Minibinder variants against a Roseibium DUF4174 protein

The target is a DUF4174 domain-containing protein from Roseibium.

Target sequence: MIFTAAIRSGLAVVCASVSFAASAPLMASPSDAWAWKHRVVVVFAPHKRDASLTAQRTALAGTGAHIADRHMAVIEIVNGEAKTVMGTRLDVSASGMKKFLRKNDDRFEVFLLGKDTGVKLRSTTPVTGDDLFSLIDTMPMRRQEMTAGSGAKGS

Starting binder sequence: MKEFEKFLNEYFERKGLSKEKRKIYRVVFPILLFLKERYDKLEKEYEKNGGKTEKEIKAVEKALSFLFKKYRPDFF

Co-folded model of the target and the binder:
Amino acid sequence: MIFTAAIRSGLAVVCASVSFAASAPLMASPSDAWAWKHRVVVVFAPHKRDASLTAQRTALAGTGAHIADRHMAVIEIVNGEAKTVMGTRLDVSASGMKKFLRKNDDRFEVFLLGKDTGVKLRSTTPVTGDDLFSLIDTMPMRRQEMTAGSGAKGS
Amino acid sequence: MKEFEKFLNEYFERKGLSKEKRKIYRVVFPILLFLKERYDKLEKEYEKNGGKTEKEIKAVEKALSFLFKKYRPDFF
């Protein structure tokens, strides 16, 4: 397989030592990066010093264990660049995510995306970690995850 | 189980779902949860078996995507 995941790190078949993970096949949707594996928080902001962006970072500071427990990743999209700032790194582009979410401007906005790729929460103001985690914890799939984790130690 | 069904009843009530949608989702939800559990096991085994489970992973992923697209559960 010439294009394999190895191309993200410049691994071989015919890949040079390049970051042409972008030479991977056309992703039919950016959601291929997280579907069925991760829940995603996407944070849009107009620039790096945006006050709402700073507030959002503060709201999530120190929540890494809660993020990991719920299989979450947090992506910031600022100045046309997408960056994973918490959780498993996701290979997505800013323009791809803007199209996927039909985000028509650069104003601050937060999305929570489920493992089924659906939008679970959308806010034009910062959201607390507790609000995100409480919402996820009401979902049937999350309930099953918590029960399965609990039962792993049973007997 | 009784506790999981009680959770679903309360969840459907909070979302205000019609009786018809509740009947559909009671059939669809167990199927989705079973498929997701199968997906997770296959993904975990994928690393250990040198990719042997790849075809089954893709088949289960397609089934999950089909059922979610067809029934569009708003809270999954």

Nothing here is measured; all structures and effects on binding are computed predictions.

The first mutant is K36A, made on the starting binder, which serves as the template until a mutant outranks it. Binder Lys36, in helix 2, lies against target Trp36 and Met141, near the like charge of target Lys115. With K36A, predicted association is disfavored relative to the template. The mutant cannot be placed reliably on the target. Losing the long side chain may cost more than relieving the repulsion gains.

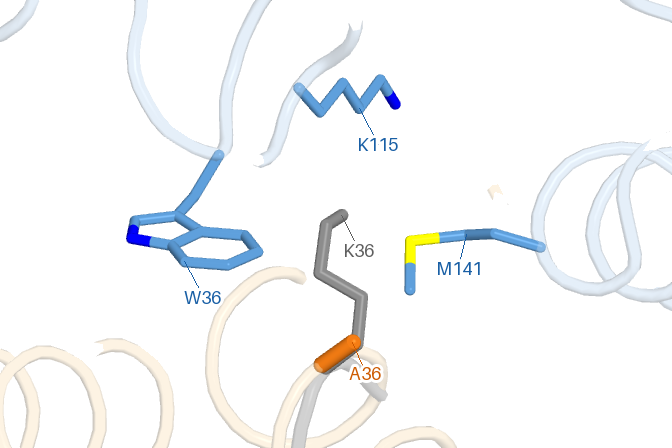
K36A beside target Trp36, Lys115 and Met141, with the old side chain gray, the new one orange and target residues blue. Dashes in these pictures mark polar contacts in a single prediction; only those that persist from model to model count as bonds in the text.

E61W replaces a helix 3 glutamate that rests against target Trp36. Computed against the template, the outcome is negative for binding. No dependable bound structure emerges, but an indole may be too bulky for this spot beside the target's own tryptophan.

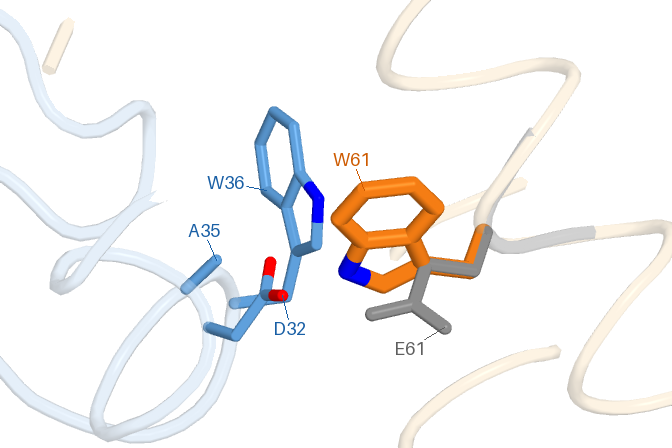
E61W overlaid on the template's pose, with target Asp32, Ala35 and Trp36.

K36R returns to the binder lysine that contacts target Trp36 and Met141. Predicted binding is tentatively unchanged, and the template keeps lysine. The arginine hydrogen-bonds to the backbone of target Trp36 and remains near target Lys115, while binder Phe29 picks up target Met141. Taken with the alanine result, this suggests that either long, basic side chain can serve here.

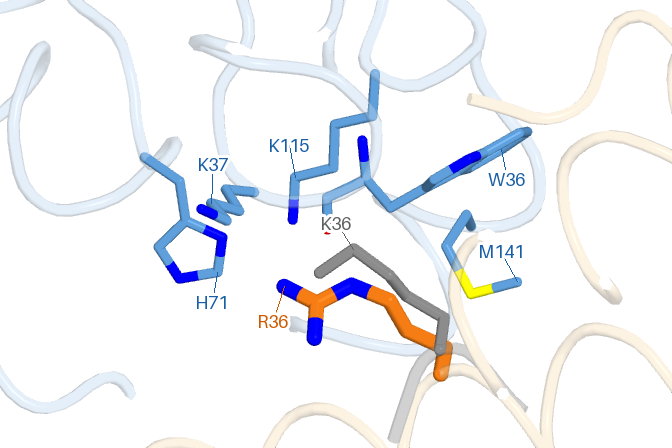
K36R with target Trp36, Lys37, Lys115 and Met141.

L64W enlarges a helix 3 leucine that sits against target Trp36. The swap is predicted to leave a poorer binder than the template. Its position on the target is uncertain; a plausible reading is that a rigid double ring does not fit the space leucine fills.

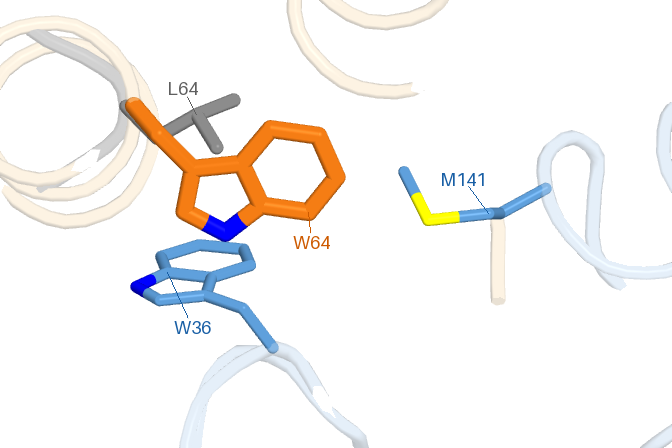
L64W overlaid on the template's pose, with target Trp36 and Met141.

Y39S removes a helix 2 ring that leans on target Trp36 and Lys37. Predicted binding moves in neither direction, and the swap is not kept. Serine makes no lasting target contact. Elsewhere, binder Glu61 gains a salt bridge to target Lys37, and binder Asp74 approaches the like charge of target Asp116. The ring seems dispensable, perhaps because the new bridge compensates.

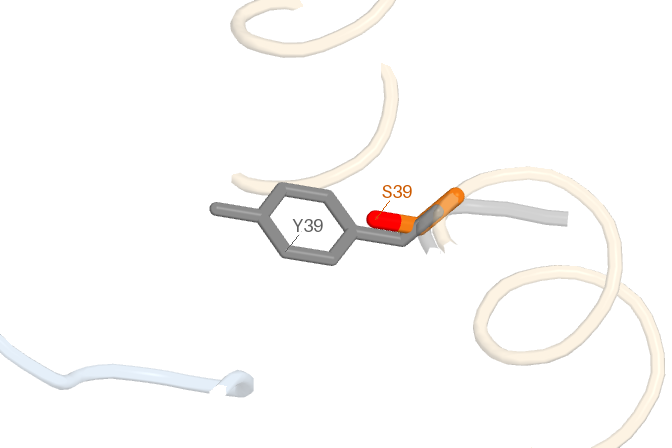
Y39S, with no target residue near enough to be drawn.

L33F+E61H changes binder Leu33, which meets target Met141 and Gln144 from helix 2, and binder Glu61, beside target Trp36. This mutant is expected to bind more weakly than the template. It has no well-defined placement. Either new ring could crowd the interface, and their effects cannot be separated.

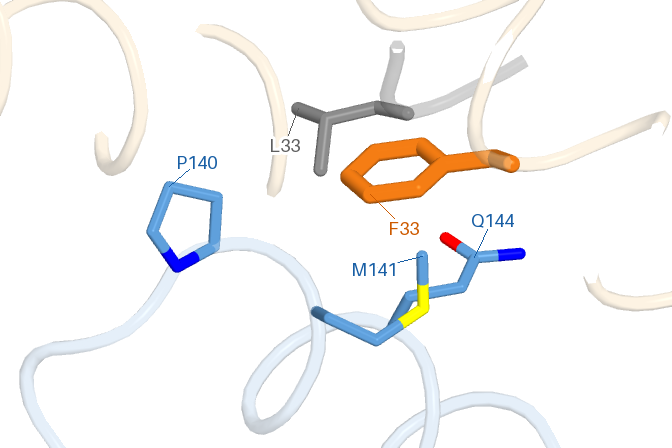
L33F with target Pro140, Met141 and Gln144.

L8R+K36N+Y39W alters binder Leu8, in helix 1 against target Pro140, along with binder Lys36 and Tyr39, which both touch target Trp36. Modelled association is disfavored relative to the template. There are no trustworthy new contacts to inspect. A charge facing the nonpolar proline, a shorter side chain at 36 and extra bulk at 39 are all possible causes.

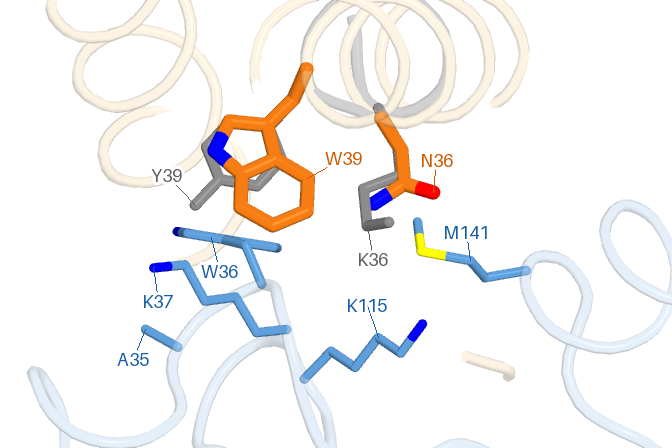
K36N and Y39W with target Trp36, Lys37, Lys115 and Met141.

F4S+Y11V+S65V involves helices 1 and 3. Binder Phe4 grazes target Pro140 and Gln144, binder Tyr11 rests on that proline, and binder Ser65 hydrogen-bonds to target Trp36. The computed outcome against the template is negative for binding. The complex is too uncertain to interpret. Valine supplies neither the ring nor the hydroxyl and is a modest helix former, so several losses may add up.

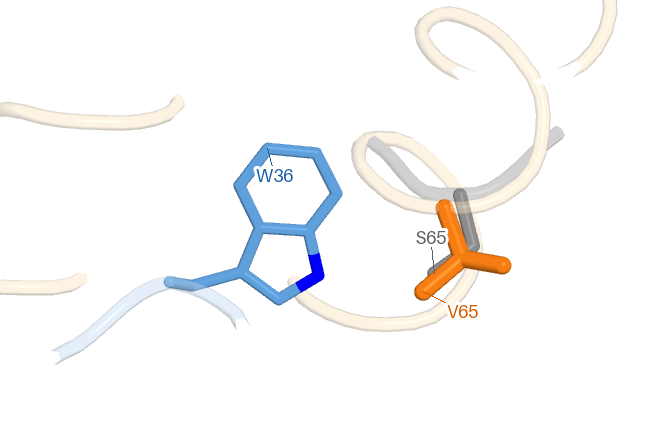
S65V overlaid on the template's pose, with target Trp36.

F7V+L64K replaces binder Phe7, which spans target Met139, Pro140 and Arg143 from helix 1, and binder Leu64, against target Trp36. Predicted binding is tentatively reduced from that of the template. No clear binding mode appears. The pair may weaken both nonpolar patches, shrinking a side chain at one and adding charge at the other.

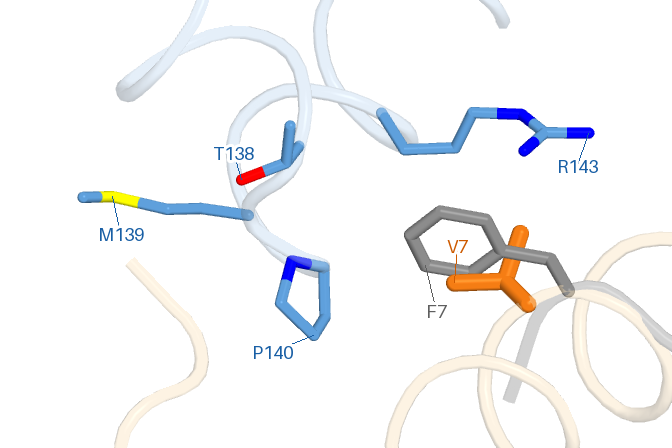
F7V with target Thr138, Met139, Pro140 and Arg143.

Y39F+E61I+L64Y changes three binder residues that surround target Trp36, with Tyr39 also reaching target Lys37. The combination is predicted to leave a poorer binder than the template, and its placement is unresolved. Since position 39 tolerates serine, suspicion falls more on the lost glutamate or the ring at 64, though neither is isolated here.

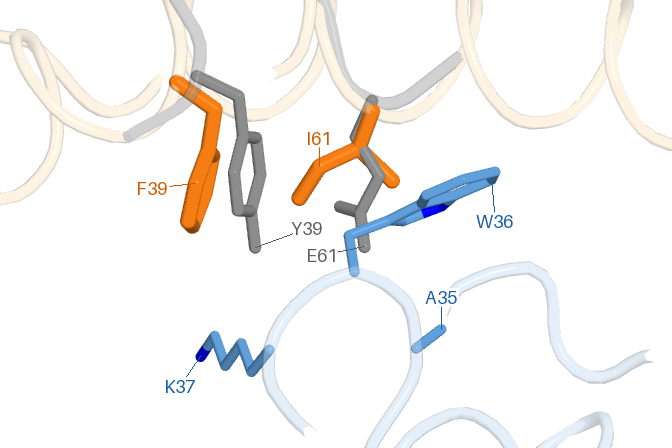
Y39F and E61I with target Ala35, Trp36 and Lys37.

F7A+F75Y+F76D takes in helix 1 and the C-terminal loop. Binder Phe7 and Phe75 both contact target Pro140, while binder Phe76 lies against target Met141 and hydrogen-bonds through its backbone to target Lys120. The predicted direction for binding is downward from the template. The mutant finds no reliable seat, perhaps because so much nonpolar cover is stripped from the proline and methionine.

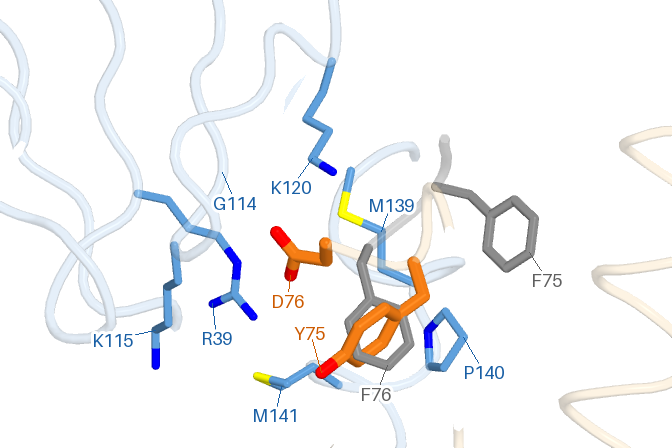
F75Y and F76D with target Arg39, Lys115, Lys120, Pro140 and Met141.

F68K replaces a helix 3 phenylalanine lying against target Trp36 and Asp116. The mutant is predicted to be a far stronger binder and becomes the template. Lys68 contacts target Asp116 and hydrogen-bonds to its backbone, the binder shifts on the target, and binder Phe75 gains contact with target Met141. A polar hydrogen-bond donor probably suits this acidic loop better than a phenyl ring does.

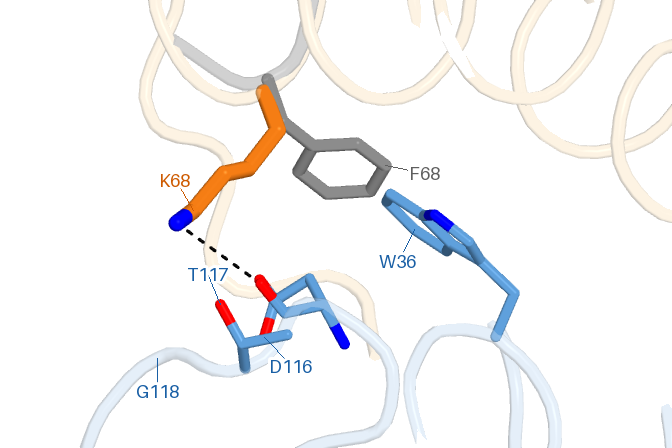
F68K with target Trp36, Asp116, Thr117 and Gly118.

E10Y+L35M+F75R is made on the Lys68 template. Binder Glu10 and Leu35 have no persistent target contacts, whereas binder Phe75 covers target Pro140 and Met141 and shares a backbone-to-backbone hydrogen bond with the latter. Predicted association is strongly disfavored relative to the template. No credible complex results. Putting a charge on that nonpolar patch is the likeliest cause, although the other swaps may contribute.

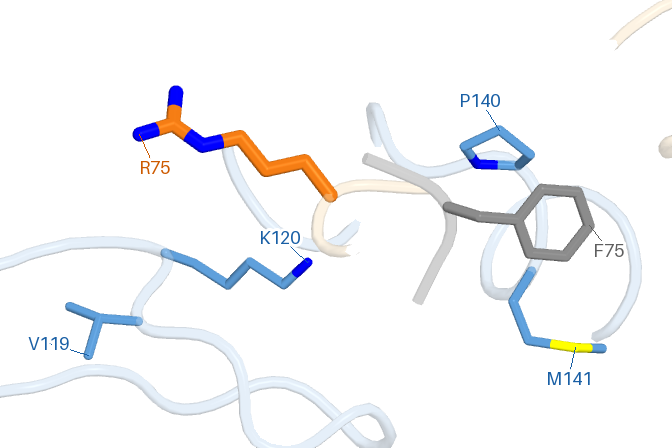
F75R with target Val119, Lys120, Pro140 and Met141.

Y11M+F34V+S65L changes binder Tyr11, on target Pro140, binder Phe34, which has no regular target partner, and binder Ser65, now only brushing target Trp36. Computed against the template, the outcome is negative for binding. Each new residue keeps roughly its predecessor's role, while target Met141 loses its packing with binder Phe75 and gains binder Phe29. These small changes do not clearly explain the decline.

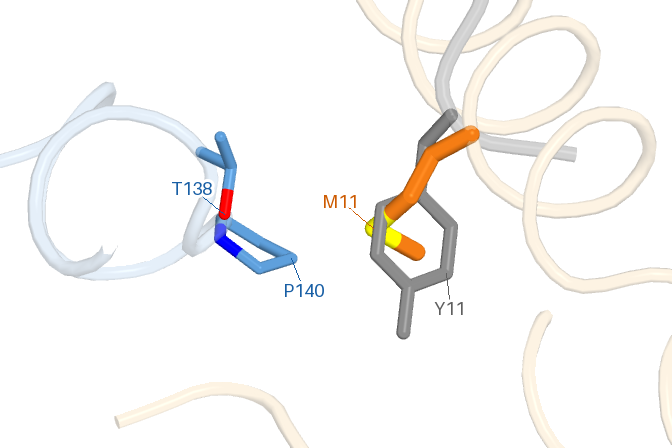
Y11M with target Thr138 and Pro140.

L35D+Y39D puts two aspartates in helix 2, where Leu35 has no stable target contact and Tyr39 meets target Trp36 and Lys37. Predicted binding is sharply reduced from that of the template, and the bound arrangement is undetermined. Ring loss alone is an unlikely explanation, given Y39S. Two acids a turn apart, both poor helix formers, may instead destabilize the binder.

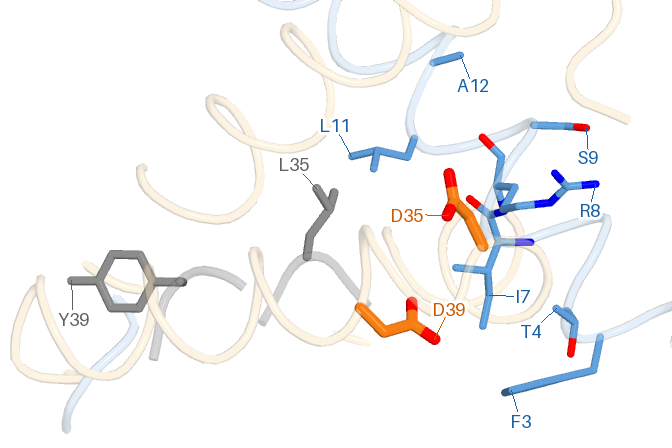
L35D and Y39D overlaid on the template's pose, with target residues including Phe3, Ile7, Arg8 and Leu11.

F7I+K68N changes binder Phe7, now against target Pro140 and Arg143, and binder Lys68, bonded to the backbone of target Asp116. The pair is predicted to make a far better binder and becomes the template. Ile7 keeps the old contacts and adds target Gln144. Asn68 touches target Trp36 and Asp116 and hydrogen-bonds to the aspartate. Binder Glu10 gains a salt bridge to target Arg143 and binder Arg14 reaches target Thr138, while binder Phe76 lets go of target Arg39 and Lys115. Helix 1 may be seating more closely, but neither swap can take sole credit.

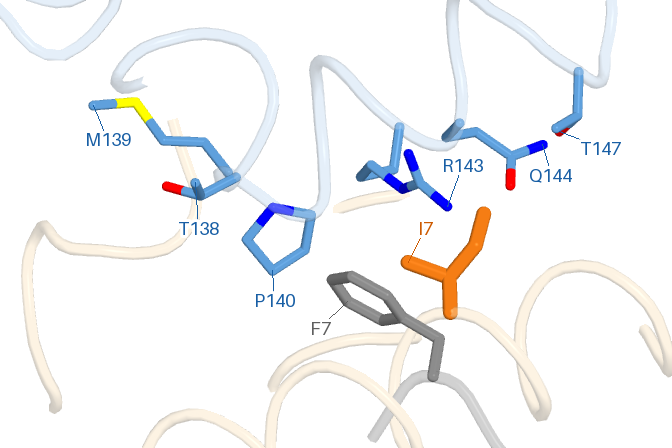
F7I with target Thr138, Pro140, Arg143 and Gln144.

E3Q+F4S+L64M alters binder Glu3, which has no settled target contact, binder Phe4, against target Gln144, and binder Leu64, against target Trp36. The predicted direction for binding is upward, and all three swaps enter the template. Gln3 reaches target Thr147, Ser4 only skims Gln144, and Met64 stays on Trp36. Binder Phe29 adds target Met141, binder Phe76 regains its backbone bond to target Arg39, and binder Asp74 nears target Asp116. Binder Lys36 loses its packing, and Asn68 its hydrogen bond. The added helix 1 contact or methionine's flexible fit could account for the gain.

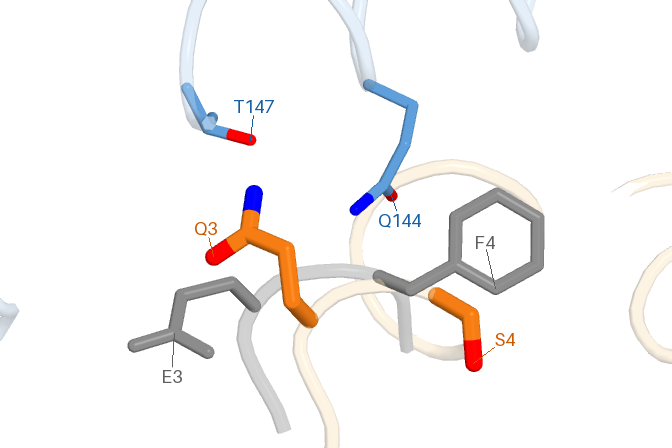
E3Q and F4S with target Gln144 and Thr147.

E43I+S65N+N68K replaces binder Glu43, salt-bridged from helix 2 to target Lys37, binder Ser65, at the edge of target Trp36, and binder Asn68, against target Trp36 and Asp116. The mutant is expected to bind no differently from the template and is not kept. Ile43 loses the bridge, Asn65 hydrogen-bonds to target Trp36, and Lys68 retains the packing while bonding to the backbone of target Asp116. The new bonds may offset the lost bridge, or each change may matter little.

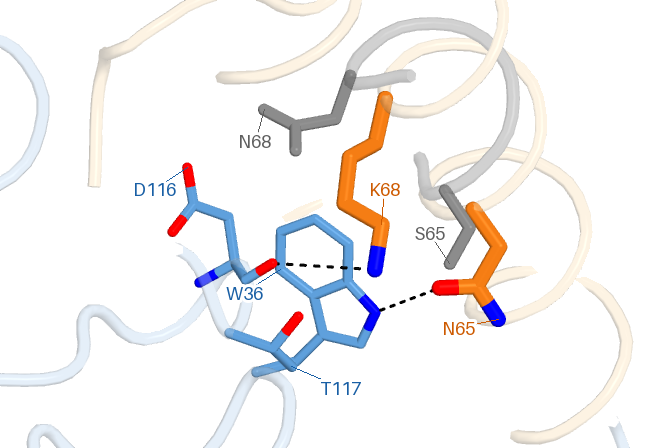
S65N and N68K with target Trp36, Asp116 and Thr117.

Y11W enlarges the helix 1 ring that rests on target Pro140. Predicted association is on par with the template, which keeps tyrosine. Tryptophan makes the same contact, suggesting that the smaller ring already covers the proline adequately.

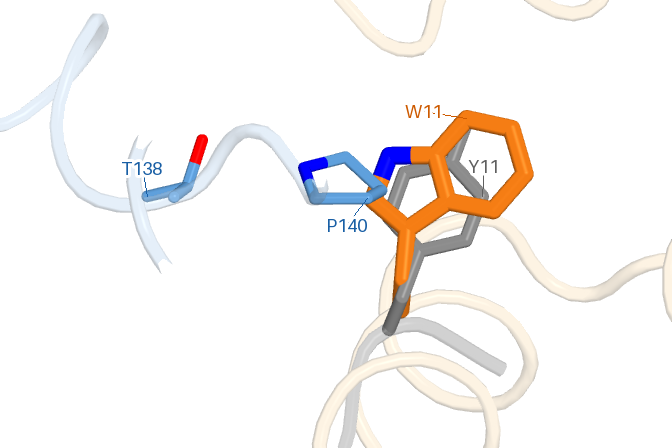
Y11W with target Thr138 and Pro140.

The best design overall is the template that emerges from E3Q+F4S+L64M. Relative to the start it carries E3Q+F4S+F7I+L64M+F68N, and it is predicted to bind far better, with a confidently modelled interface.

Final sequence: MKQSEKILNEYFERKGLSKEKRKIYRVVFPILLFLKERYDKLEKEYEKNGGKTEKEIKAVEKAMSFLNKKYRPDFF

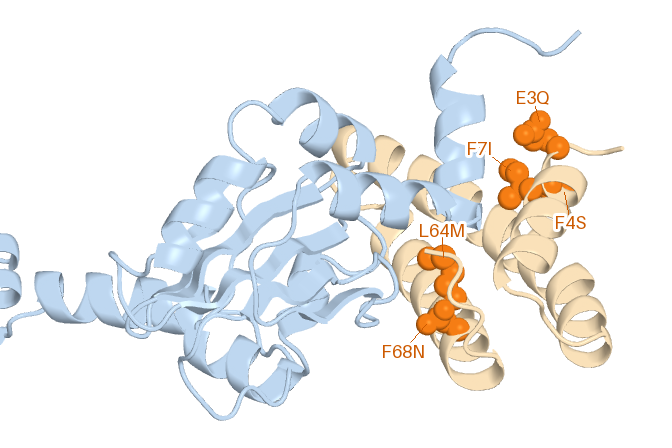
The final complex, with the target pale blue, the binder pale orange and side chains that differ from the start as orange spheres.

The predictions favor a binder that covers two nonpolar patches on this target, one at Pro140 and Met141 and the other at Trp36. The first is met by hydrophobic side chains: binder Ile7, Phe29, Leu33, Phe75 and Phe76, with tyrosine or tryptophan at 11. Polar residues line its rim, pairing binder Gln3, Glu10 and Arg14 with target Thr147, Arg143 and Thr138, respectively.

Around target Trp36, the predictions favor lysine or arginine at binder position 36, glutamate at 61, and leucine or methionine at 64. The clearest single gain comes at binder position 68, facing target Asp116, where lysine does far better than phenylalanine; asparagine, another hydrogen-bond donor, also serves in combination with other swaps. The binder's ring at 39 appears optional, and its salt bridge from 43 may be replaceable.

The predictions argue against tryptophan at binder position 61 or 64 and alanine at 36. With less certainty, since the swaps come in groups, they also argue against small side chains at 7, charges at 8, 64, 75 or 76, and paired aspartates at 35 and 39.